# A Helical Minibinder for a Carboxymuconolactone Decarboxylase Family Protein

The target is a carboxymuconolactone decarboxylase family protein from Actinobacillus, possibly a single domain of it.

Target sequence: MPTTILAADIQSAIENTQGATQMTLSARQFSLAQIGALTAKGDLENLKSAVNTALNNGLTINEIQDAMVQLYAYTGFPRSLNALGVLSQMVKARQEKGIKTERGKTATLLPTNTHMLALGTETQTALVGQKVDLSALSPDIDRYLKTHLFGDIFASDLLTWQEREIVTVAALNQLSDVESQLNAHIGIGKKMA

Starting binder: SLMEQFAKVMAAYSNPELIDETDRAVRRELRRVRASGLGDTEAEAMLEGFLKTLRILREQEQQ

The predicted pose of the binder on its target:
């Protein structure tokens, strides 16, 4: 047997080991991604299992709820509401079995006079890296994205911006015909890494 | 499984060096699903979606 190992054999072994065993997402990050993908897919049966695992791994009820609320911006209210129903059912089932389930903290309250359009515009600009103006498409959709997604949702401190982008990218990965949005959010998420 | 492939795609999201090996793994699984003859169109659609995500990841790394 030759005593010299070919460079290609060494590189192949490294790639196989890394591809076979390496998981770079934390358990928390993976649970958030799993919940995002299954909610968007509408796979409620596997979502029940994913939510139970997330709660066992230390995600709180309020954190999971926050992720599912965020998803209405990508999936519409029906998929978000169905996911929230799964969470409610799982919490009830765990309580009936005496399994301790942490509610978690509530998001830090914003001042009641917060100008949400201004806050959301600032957040969107920071995340995207430039000002975004979609008013030529629709002034209403531009305002809703700024006020609700980038304002109300992203202002909640229950999840970090990076965690929110993980949830979003995982959900978009399961949706049809959203390549432009997937591209944008992958870019945002990589910036937050 | 499909969830295993999904986990690899999400890992490549954080580690660009994993993009090429993940692409190969997803393409191999897609070939297996297609060759099964079972007509599992949901699995095919998911795996094709994973390839789309990997393509976007690769393109952004080249910018």
């Amino acid at each position: 047997m030759p005593t010299t190992i070919l460079a290609a054999d060494i590189q192949s072994a490294i790639e196989n080991t890394q591809g076979a065993t390496q998981m770079t997402l934390s358990a928390r990050q993976f649970s958030l991604a799993q919940i995002g993908a299954l909610t968007a897919k509408g796979d409620l049966e596997n979502l029940k299992s994913a939510v139970n695992t997330a709660l066992n791994n230390g995600l709180t009820i309020n954190e999971i709820q926050d992720a599912m609320v965020q998803l209405y911006a990508y999936t519409g209210f029906p998929r978000s509401l169905n996911a929230l129903g799964v969470l409610s059912q799982m919490v009830k089932a765990r309580q009936e079995k005496g399994i301790k389930t942490e509610r978690g903290k509530t998001a830090t309250l914003l001042p009641t006079n917060t100008h949400m359009l201004a806050l959301g515009t600032e957040t969107q600009t920071a995340l995207v890296g430039q000002k975004v103006d979609l008013s030529a498409l629709s002034p209403d959709i531009d305002r809703y994205l700024k006020t609700h997604l980038f304002g109300d949702i992203f202002a909640s401190d229950l999840l970090t911006w990076q965690e929110r982008e993980i949830v979003t990218v995982a959900a978009l990965n399961q949706l049809s015909d959203v390549e432009s949005q997937l591209n944008a959010h992958i870019g945002i998420g990589k910036k937050m890494a | 499984s499909l969830m295993e492939q999904f986990a690899k795609v999400m890992a490549a999201y954080s580690n660009p060096e994993l993009i090429d090996e993940t692409d190969r793994a997803v393409r191999r699984e897609l070939r297996r699903v297609r060759a099964s003859g079972l007509g599992d169109t949901e699995a095919e659609a998911m795996l094709e979606g994973f390839l789309k995500t990997l393509r976007i990841l690769r393109e952004q790394e080249q910018q």

Every structure here is modelled, and the effect of each mutation is inferred from how a structure prediction model judges the interface, not from any measurement.

## L57A

Leu57 lies in the binder's third helix, where it makes only light contact with the target's Ile186 and Lys190. The mutation trims it to alanine.

L57A may render the binder far more potent at binding the target than the starting design, by prediction, and it becomes the running best. In the new model the backbone at Ala57 hydrogen-bonds to the target's Lys190. Elsewhere, the binder's Met3 reaches Phe30 and Met10 reaches Val169, while Asn15 loses Thr24. The smaller side chain possibly allows a slightly different fit, but these contacts do not fully explain so large a gain.

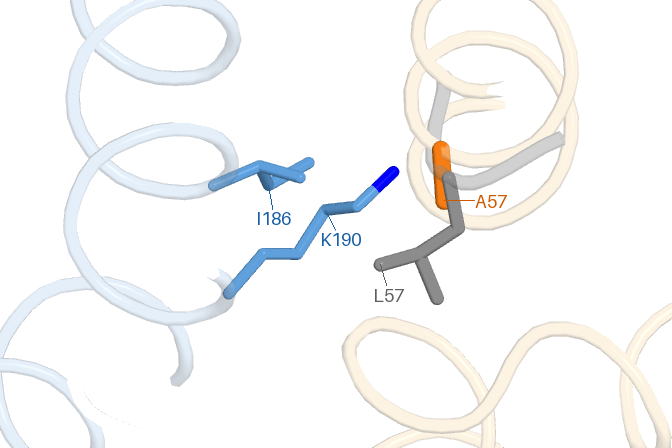
Close-up of L57A beside the target's Ile186 and Lys190, with the old side chain in gray, the new one in orange and the target's residues in blue. Only one of the repeated predictions is pictured each time, with dashes for its possible hydrogen bonds; the text goes by what most predictions agree on, which may be fewer bonds.

## S14A

Ser14, in the binder's first helix, rests against the target's Lys190. The mutation replaces its hydroxyl group with a plain methyl.

S14A probably impairs binding, and the predicted loss is large; the running best is kept. The mutant has no reliably modelled pose, so its new contacts cannot be read. Alanine gives up a small polar group beside a charged lysine, which may matter, though one modest contact hardly accounts for the size of the drop.

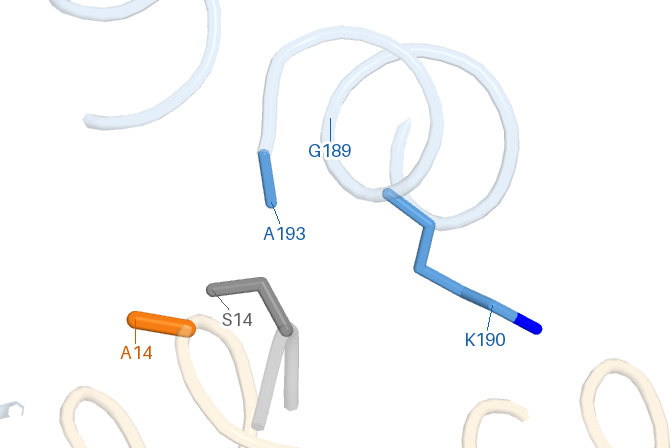
Close-up of S14A near the target's Gly189, Lys190 and Ala193.

## M3Q, E42V and L51I

This mutant carries three mutations. Met3, in the first helix, packs against the target's Phe30 and Gln34. Glu42, in the third, forms a salt bridge with the target's Lys41. Leu51, also in the third, has no steady contact with the target.

Predicted standing of the set M3Q, E42V, L51I against the running best: it outperforms it by a wide margin, and all three mutations are carried forward. The binder shifts in its pose. Gln3 keeps Phe30, Val42 trades the salt bridge for contact with the target's Leu38 and Asn46, and Ile51 still touches nothing steadily. Leu2 gains Phe30; Phe6 gains Gln29 and Ile166 but gives up Ala37 and Ala170; Ala7 loses Phe30. Valine's nonpolar side chain may suit Leu38, but the three mutations came together and none can be credited alone.

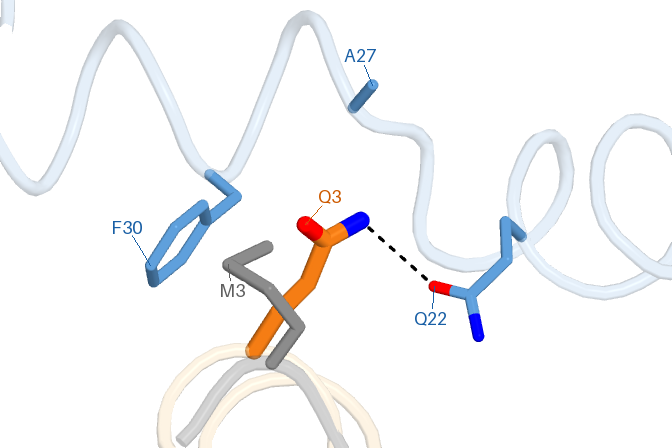
Close-up of M3Q near the target's Gln22, Ala27 and Phe30, with the old binder laid onto the new pose.

## M10Q

Met10, in the first helix, packs against the target's Leu25 and Ile166. The mutation puts a polar amide in its place.

M10Q may render the binder less potent at binding the target than the running best, by prediction, and the running best stays as it was. In the model, Gln10 keeps only a slight touch on Ile166 and loses Leu25. The likely reason is polarity: glutamine is a poorer partner than methionine for two nonpolar side chains.

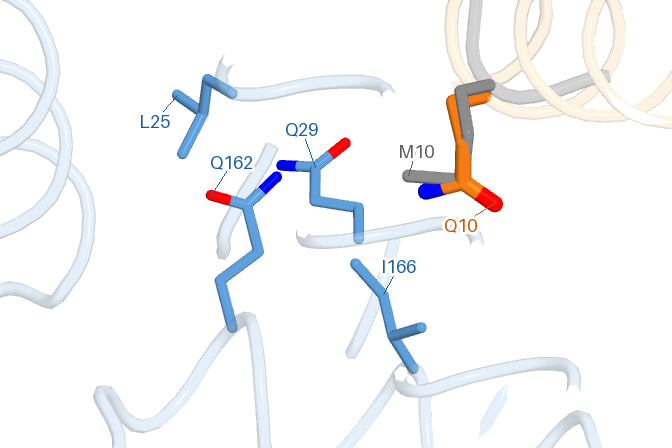
Close-up of M10Q near the target's Leu25, Gln29, Gln162 and Ile166.

## K52S

Lys52, in the third helix, does two jobs: its side chain hydrogen-bonds to the backbone of the target's Asn173 and also lies against Leu182. Serine is much shorter and carries no charge.

K52S probably impairs binding, with a large predicted loss, and is not carried forward. No dependable pose emerges for the mutant. Serine is probably too short to replace both of lysine's contacts.

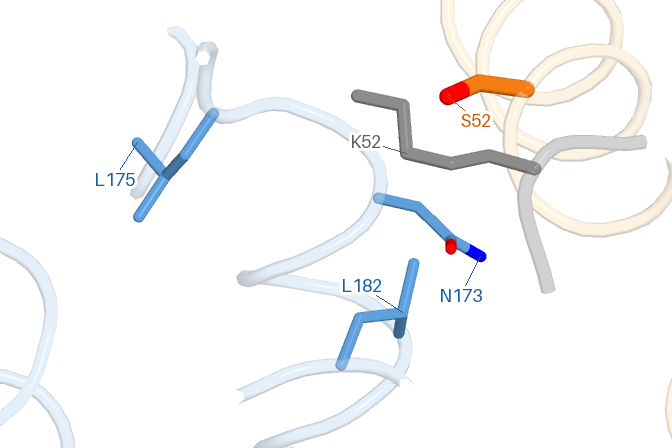
Close-up of K52S near the target's Asn173, Leu175 and Leu182.

## A11L

Ala11, in the first helix, has no steady contact with the target. The mutation adds considerable nonpolar bulk.

Predicted standing of A11L against the running best: it underperforms it, and badly, so Ala11 remains. The model cannot place this mutant with confidence. Leucine's extra size may be hard to accommodate, but with no earlier contact to compare, the cause stays open.

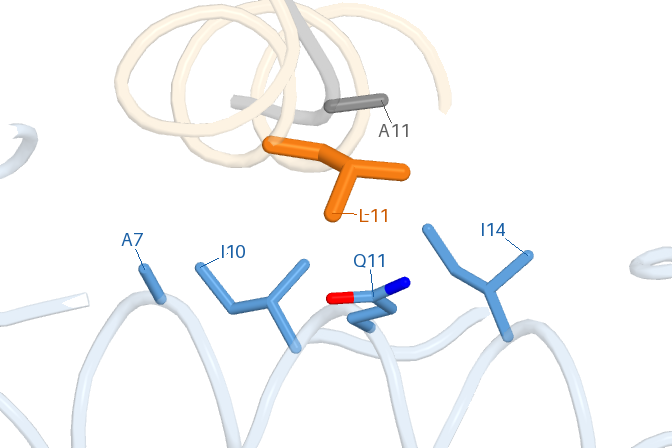
Close-up of A11L near the target's Ala7, Ile10, Gln11 and Ile14.

## Q3R

Gln3, now part of the running best, packs against the target's Phe30. Arginine is longer and positively charged.

Q3R may render the binder far less potent at binding the target than the running best, by prediction, and the running best is retained. The modelled complex is too uncertain to show where Arg3 would go. One plausible reason is that a full positive charge is less at ease here than glutamine's neutral amide.

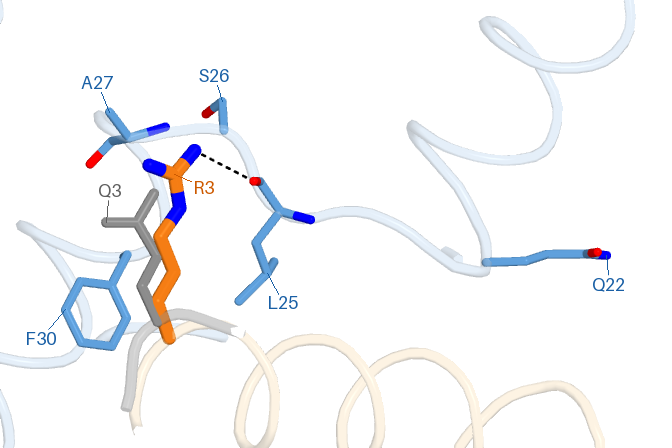
Close-up of Q3R near the target's Gln22, Leu25, Ser26, Ala27 and Phe30.

## K8L

Lys8, in the first helix, makes no steady contact with the target. Leucine removes its charge.

K8L is predicted to make no real difference to binding, and the running best is unchanged. Leu8 also finds no steady partner on the target, which fits the even result.

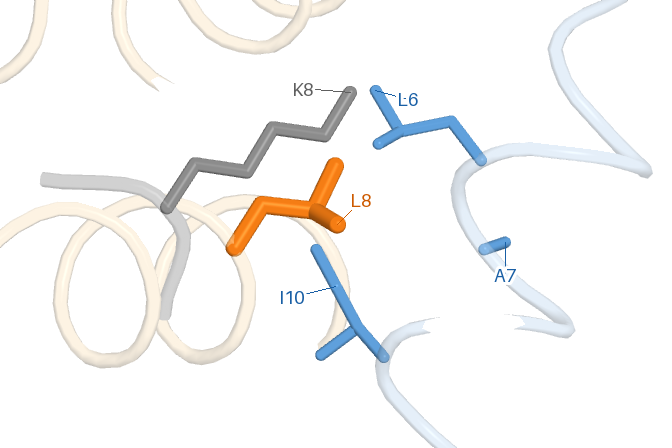
Close-up of K8L near the target's Leu6, Ala7 and Ile10.

## Q3K, A7V and S14A

Three first-helix mutations are combined. Gln3 packs against the target's Phe30, Ala7 grazes Leu25, and Ser14 grazes Ala193.

Predicted standing of the set Q3K, A7V, S14A against the running best: it underperforms it by a wide margin, and none of the three is kept. No trustworthy pose is available. S14A also fared badly alone, on an earlier background, and may contribute here, but the set does not separate its effect from those of Lys3 and Val7.

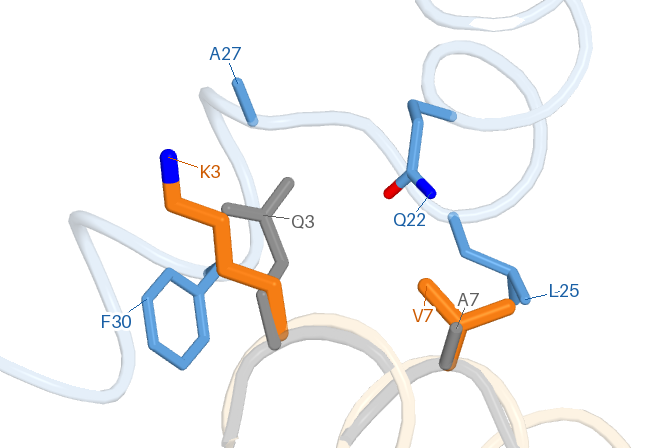
Close-up of Q3K and A7V near the target's Gln22, Leu25, Ala27 and Phe30, with the mutant laid onto the earlier design's pose.

## K8M

Lys8 is changed again, this time to methionine. As before, the lysine has no steady contact with the target.

K8M may render the binder far less potent at binding the target than the running best, by prediction, and the running best stands. The mutant lacks a confidently modelled pose. Loss of charge cannot be the whole reason, since leucine at this position is predicted to be neutral; the contacts offer no explanation.

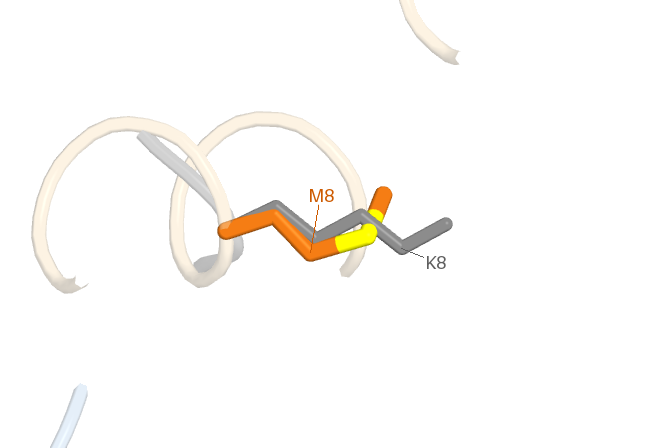
Close-up of K8M, laid onto the earlier design's pose, with no target residue close enough to be drawn.

## A7F

Ala7, in the first helix, only grazes the target's Leu25. Phenylalanine offers a large aromatic ring.

A7F probably impairs binding, by a large predicted margin, so Ala7 stays. Yet Phe7 makes more contacts of its own, with the target's Thr24, Leu25 and Phe30. Meanwhile Met46 loses Ala37 and Gln60 loses its hydrogen bond to Lys190. The bulky ring perhaps disturbs the third helix's fit, costing more than it adds.

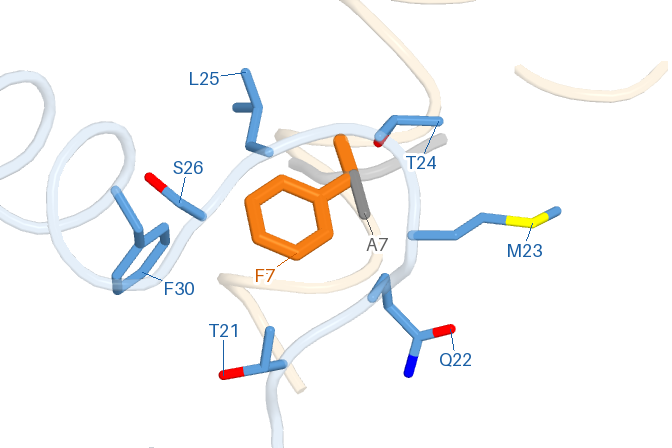
Close-up of A7F near the target's Thr21, Gln22, Met23, Thr24, Leu25, Ser26 and Phe30.

## Q60R

Gln60, near the end of the third helix, hydrogen-bonds through its side chain to the target's Asn183, both backbone and side chain, and to its Lys190. Arginine brings a positive charge.

Predicted standing of Q60R against the running best: it underperforms it heavily, and Gln60 is retained. The model gives no firm placement for Arg60. Repulsion between arginine and the target's like-charged Lys190 is a likely contributor.

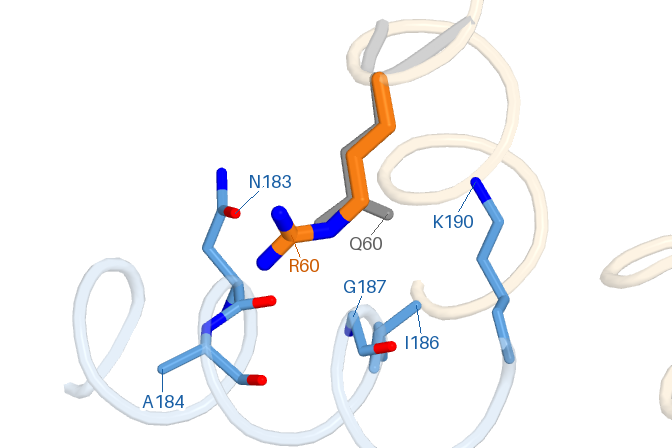
Close-up of Q60R near the target's Asn183, Ala184, Ile186, Gly187 and Lys190, with the mutant laid onto the earlier design's pose.

## M46Q

Met46, in the third helix, packs against the target's Ala33, Gln34 and Ala37. Glutamine is similar in length but polar.

M46Q may render the binder far less potent at binding the target than the running best, by prediction, and the running best is unchanged. The model settles on no pose. As length barely changes, the likelier problem is polarity beside the two alanines.

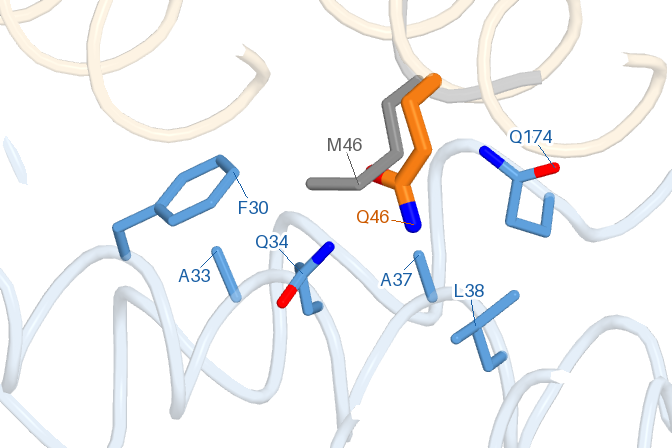
Close-up of M46Q near the target's Phe30, Ala33, Gln34, Ala37, Leu38 and Gln174, with the mutant laid onto the earlier design's pose.

## A57L

Ala57, introduced by the first mutation, now has only a faint contact with the target's Lys190. This mutation restores the original leucine on the changed background.

A57L is predicted to improve binding, and the mutant becomes the running best. Leu57 packs against the target's Ile186 and Lys190. In the shifted pose, its larger nonpolar surface probably finds better use, which would explain why leucine is now favored where alanine was before.

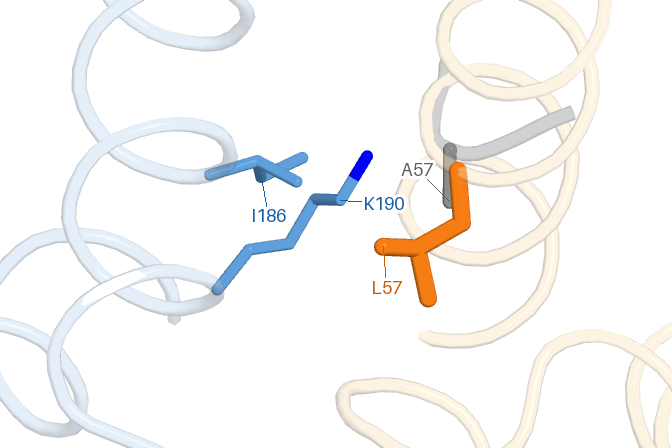
Close-up of A57L beside the target's Ile186 and Lys190.

## Y13F

Tyr13, in the first helix, packs against the target's Ile186, Gly189 and Lys190. Phenylalanine keeps the aromatic ring and drops the hydroxyl.

Predicted standing of Y13F against the running best: it matches it, so the running best keeps Tyr13. Phe13 holds the same three contacts, which suggests that the ring does most of the work and the hydroxyl adds little.

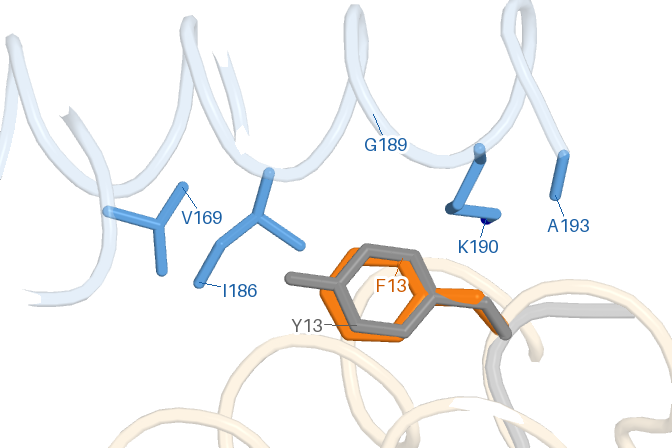
Close-up of Y13F near the target's Val169, Ile186, Gly189, Lys190 and Ala193.

## Q3Y, G49I and R55L

Gln3 packs against the target's Phe30. In the third helix, Gly49 makes a backbone hydrogen bond to the target's Asn173, and Arg55 forms a salt bridge with its Glu179. All three are replaced by larger or less polar residues.

The set Q3Y, G49I, R55L may render the binder far less potent at binding the target than the running best, by prediction, and the running best is kept. Tyr3 gains contacts with Met23, Ser26, Ala27 and Phe30, including hydrogen bonds to the backbone of Met23 and Ala27. Ile49 packs on Asn173 without the backbone bond, and Leu55 has no steady contact. Lys52 picks up Glu179, but Phe6 loses Ile166, Val42 loses Leu38 and Ala45 loses Lys41. The lost salt bridge may weigh heavily, though the set cannot show which mutation does the harm.

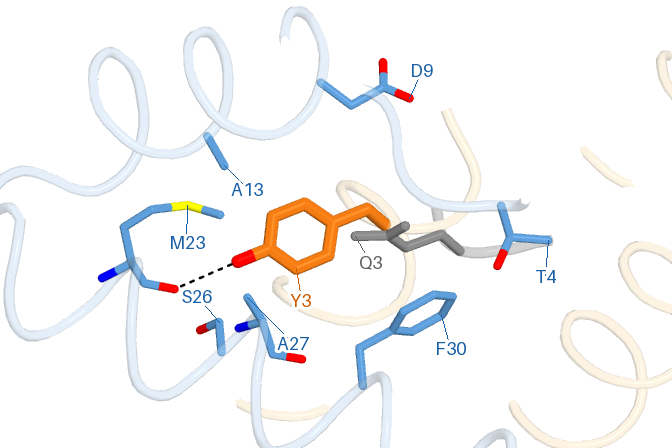
Close-up of Q3Y near the target's Thr4, Asp9, Ala13, Met23, Ser26, Ala27 and Phe30.

## The best design

The overall best is the A57L mutant, predicted to be far better than the starting design. It differs from that start by M3Q, E42V and L51I, with leucine back at position 57.

Final binder: SLQEQFAKVMAAYSNPELIDETDRAVRRELRRVRASGLGDTVAEAMLEGFIKTLRILREQEQQ

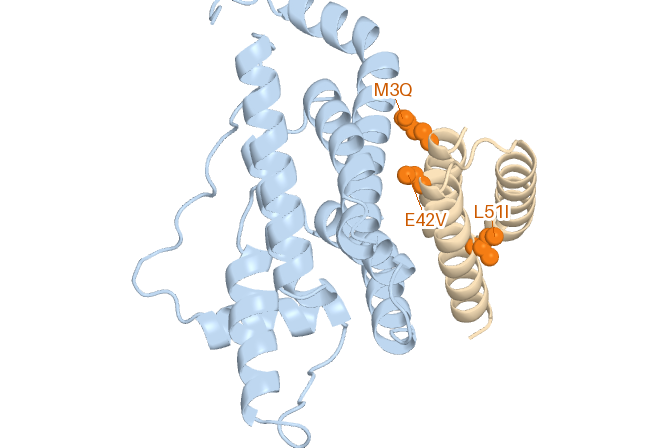
The whole final complex, with the target in pale blue, the binder in pale orange and the side chains that differ from the start as orange spheres.

## What this target wants from a binder

The predictions favor two binder helices with different duties. The first needs nonpolar side chains facing the target's Phe30, Ala33 and Ile166: Phe6, never varied, and Met10, where glutamine is predicted to be worse. Position 13 wants an aromatic ring, with or without the hydroxyl. Position 3 does well with neutral glutamine; arginine is predicted to fail there, while lysine and tyrosine failed only in company.

The third helix mixes nonpolar and polar contacts. Met46 should stay nonpolar against Ala33 and Ala37, and Val42, facing Leu38, came in with a successful set. Lys52 needs its length to serve Asn173 and Leu182, and Gln60 should stay neutral near Lys190. Arg55 and Glu61 pair with the target's Glu179 and Lys190, sensible charges to keep, though Arg55 was changed only in company and Glu61 never. Leucine suits position 57 in the final pose, but alanine suited the earlier one, so that preference depends on context.

The predictions also caution against added bulk at Ala7 and Ala11, against losing Ser14, and against counting contacts as proof of a better fit: Phe7 gained several and still fared much worse. Position 8 remains a puzzle, tolerant of leucine but not methionine.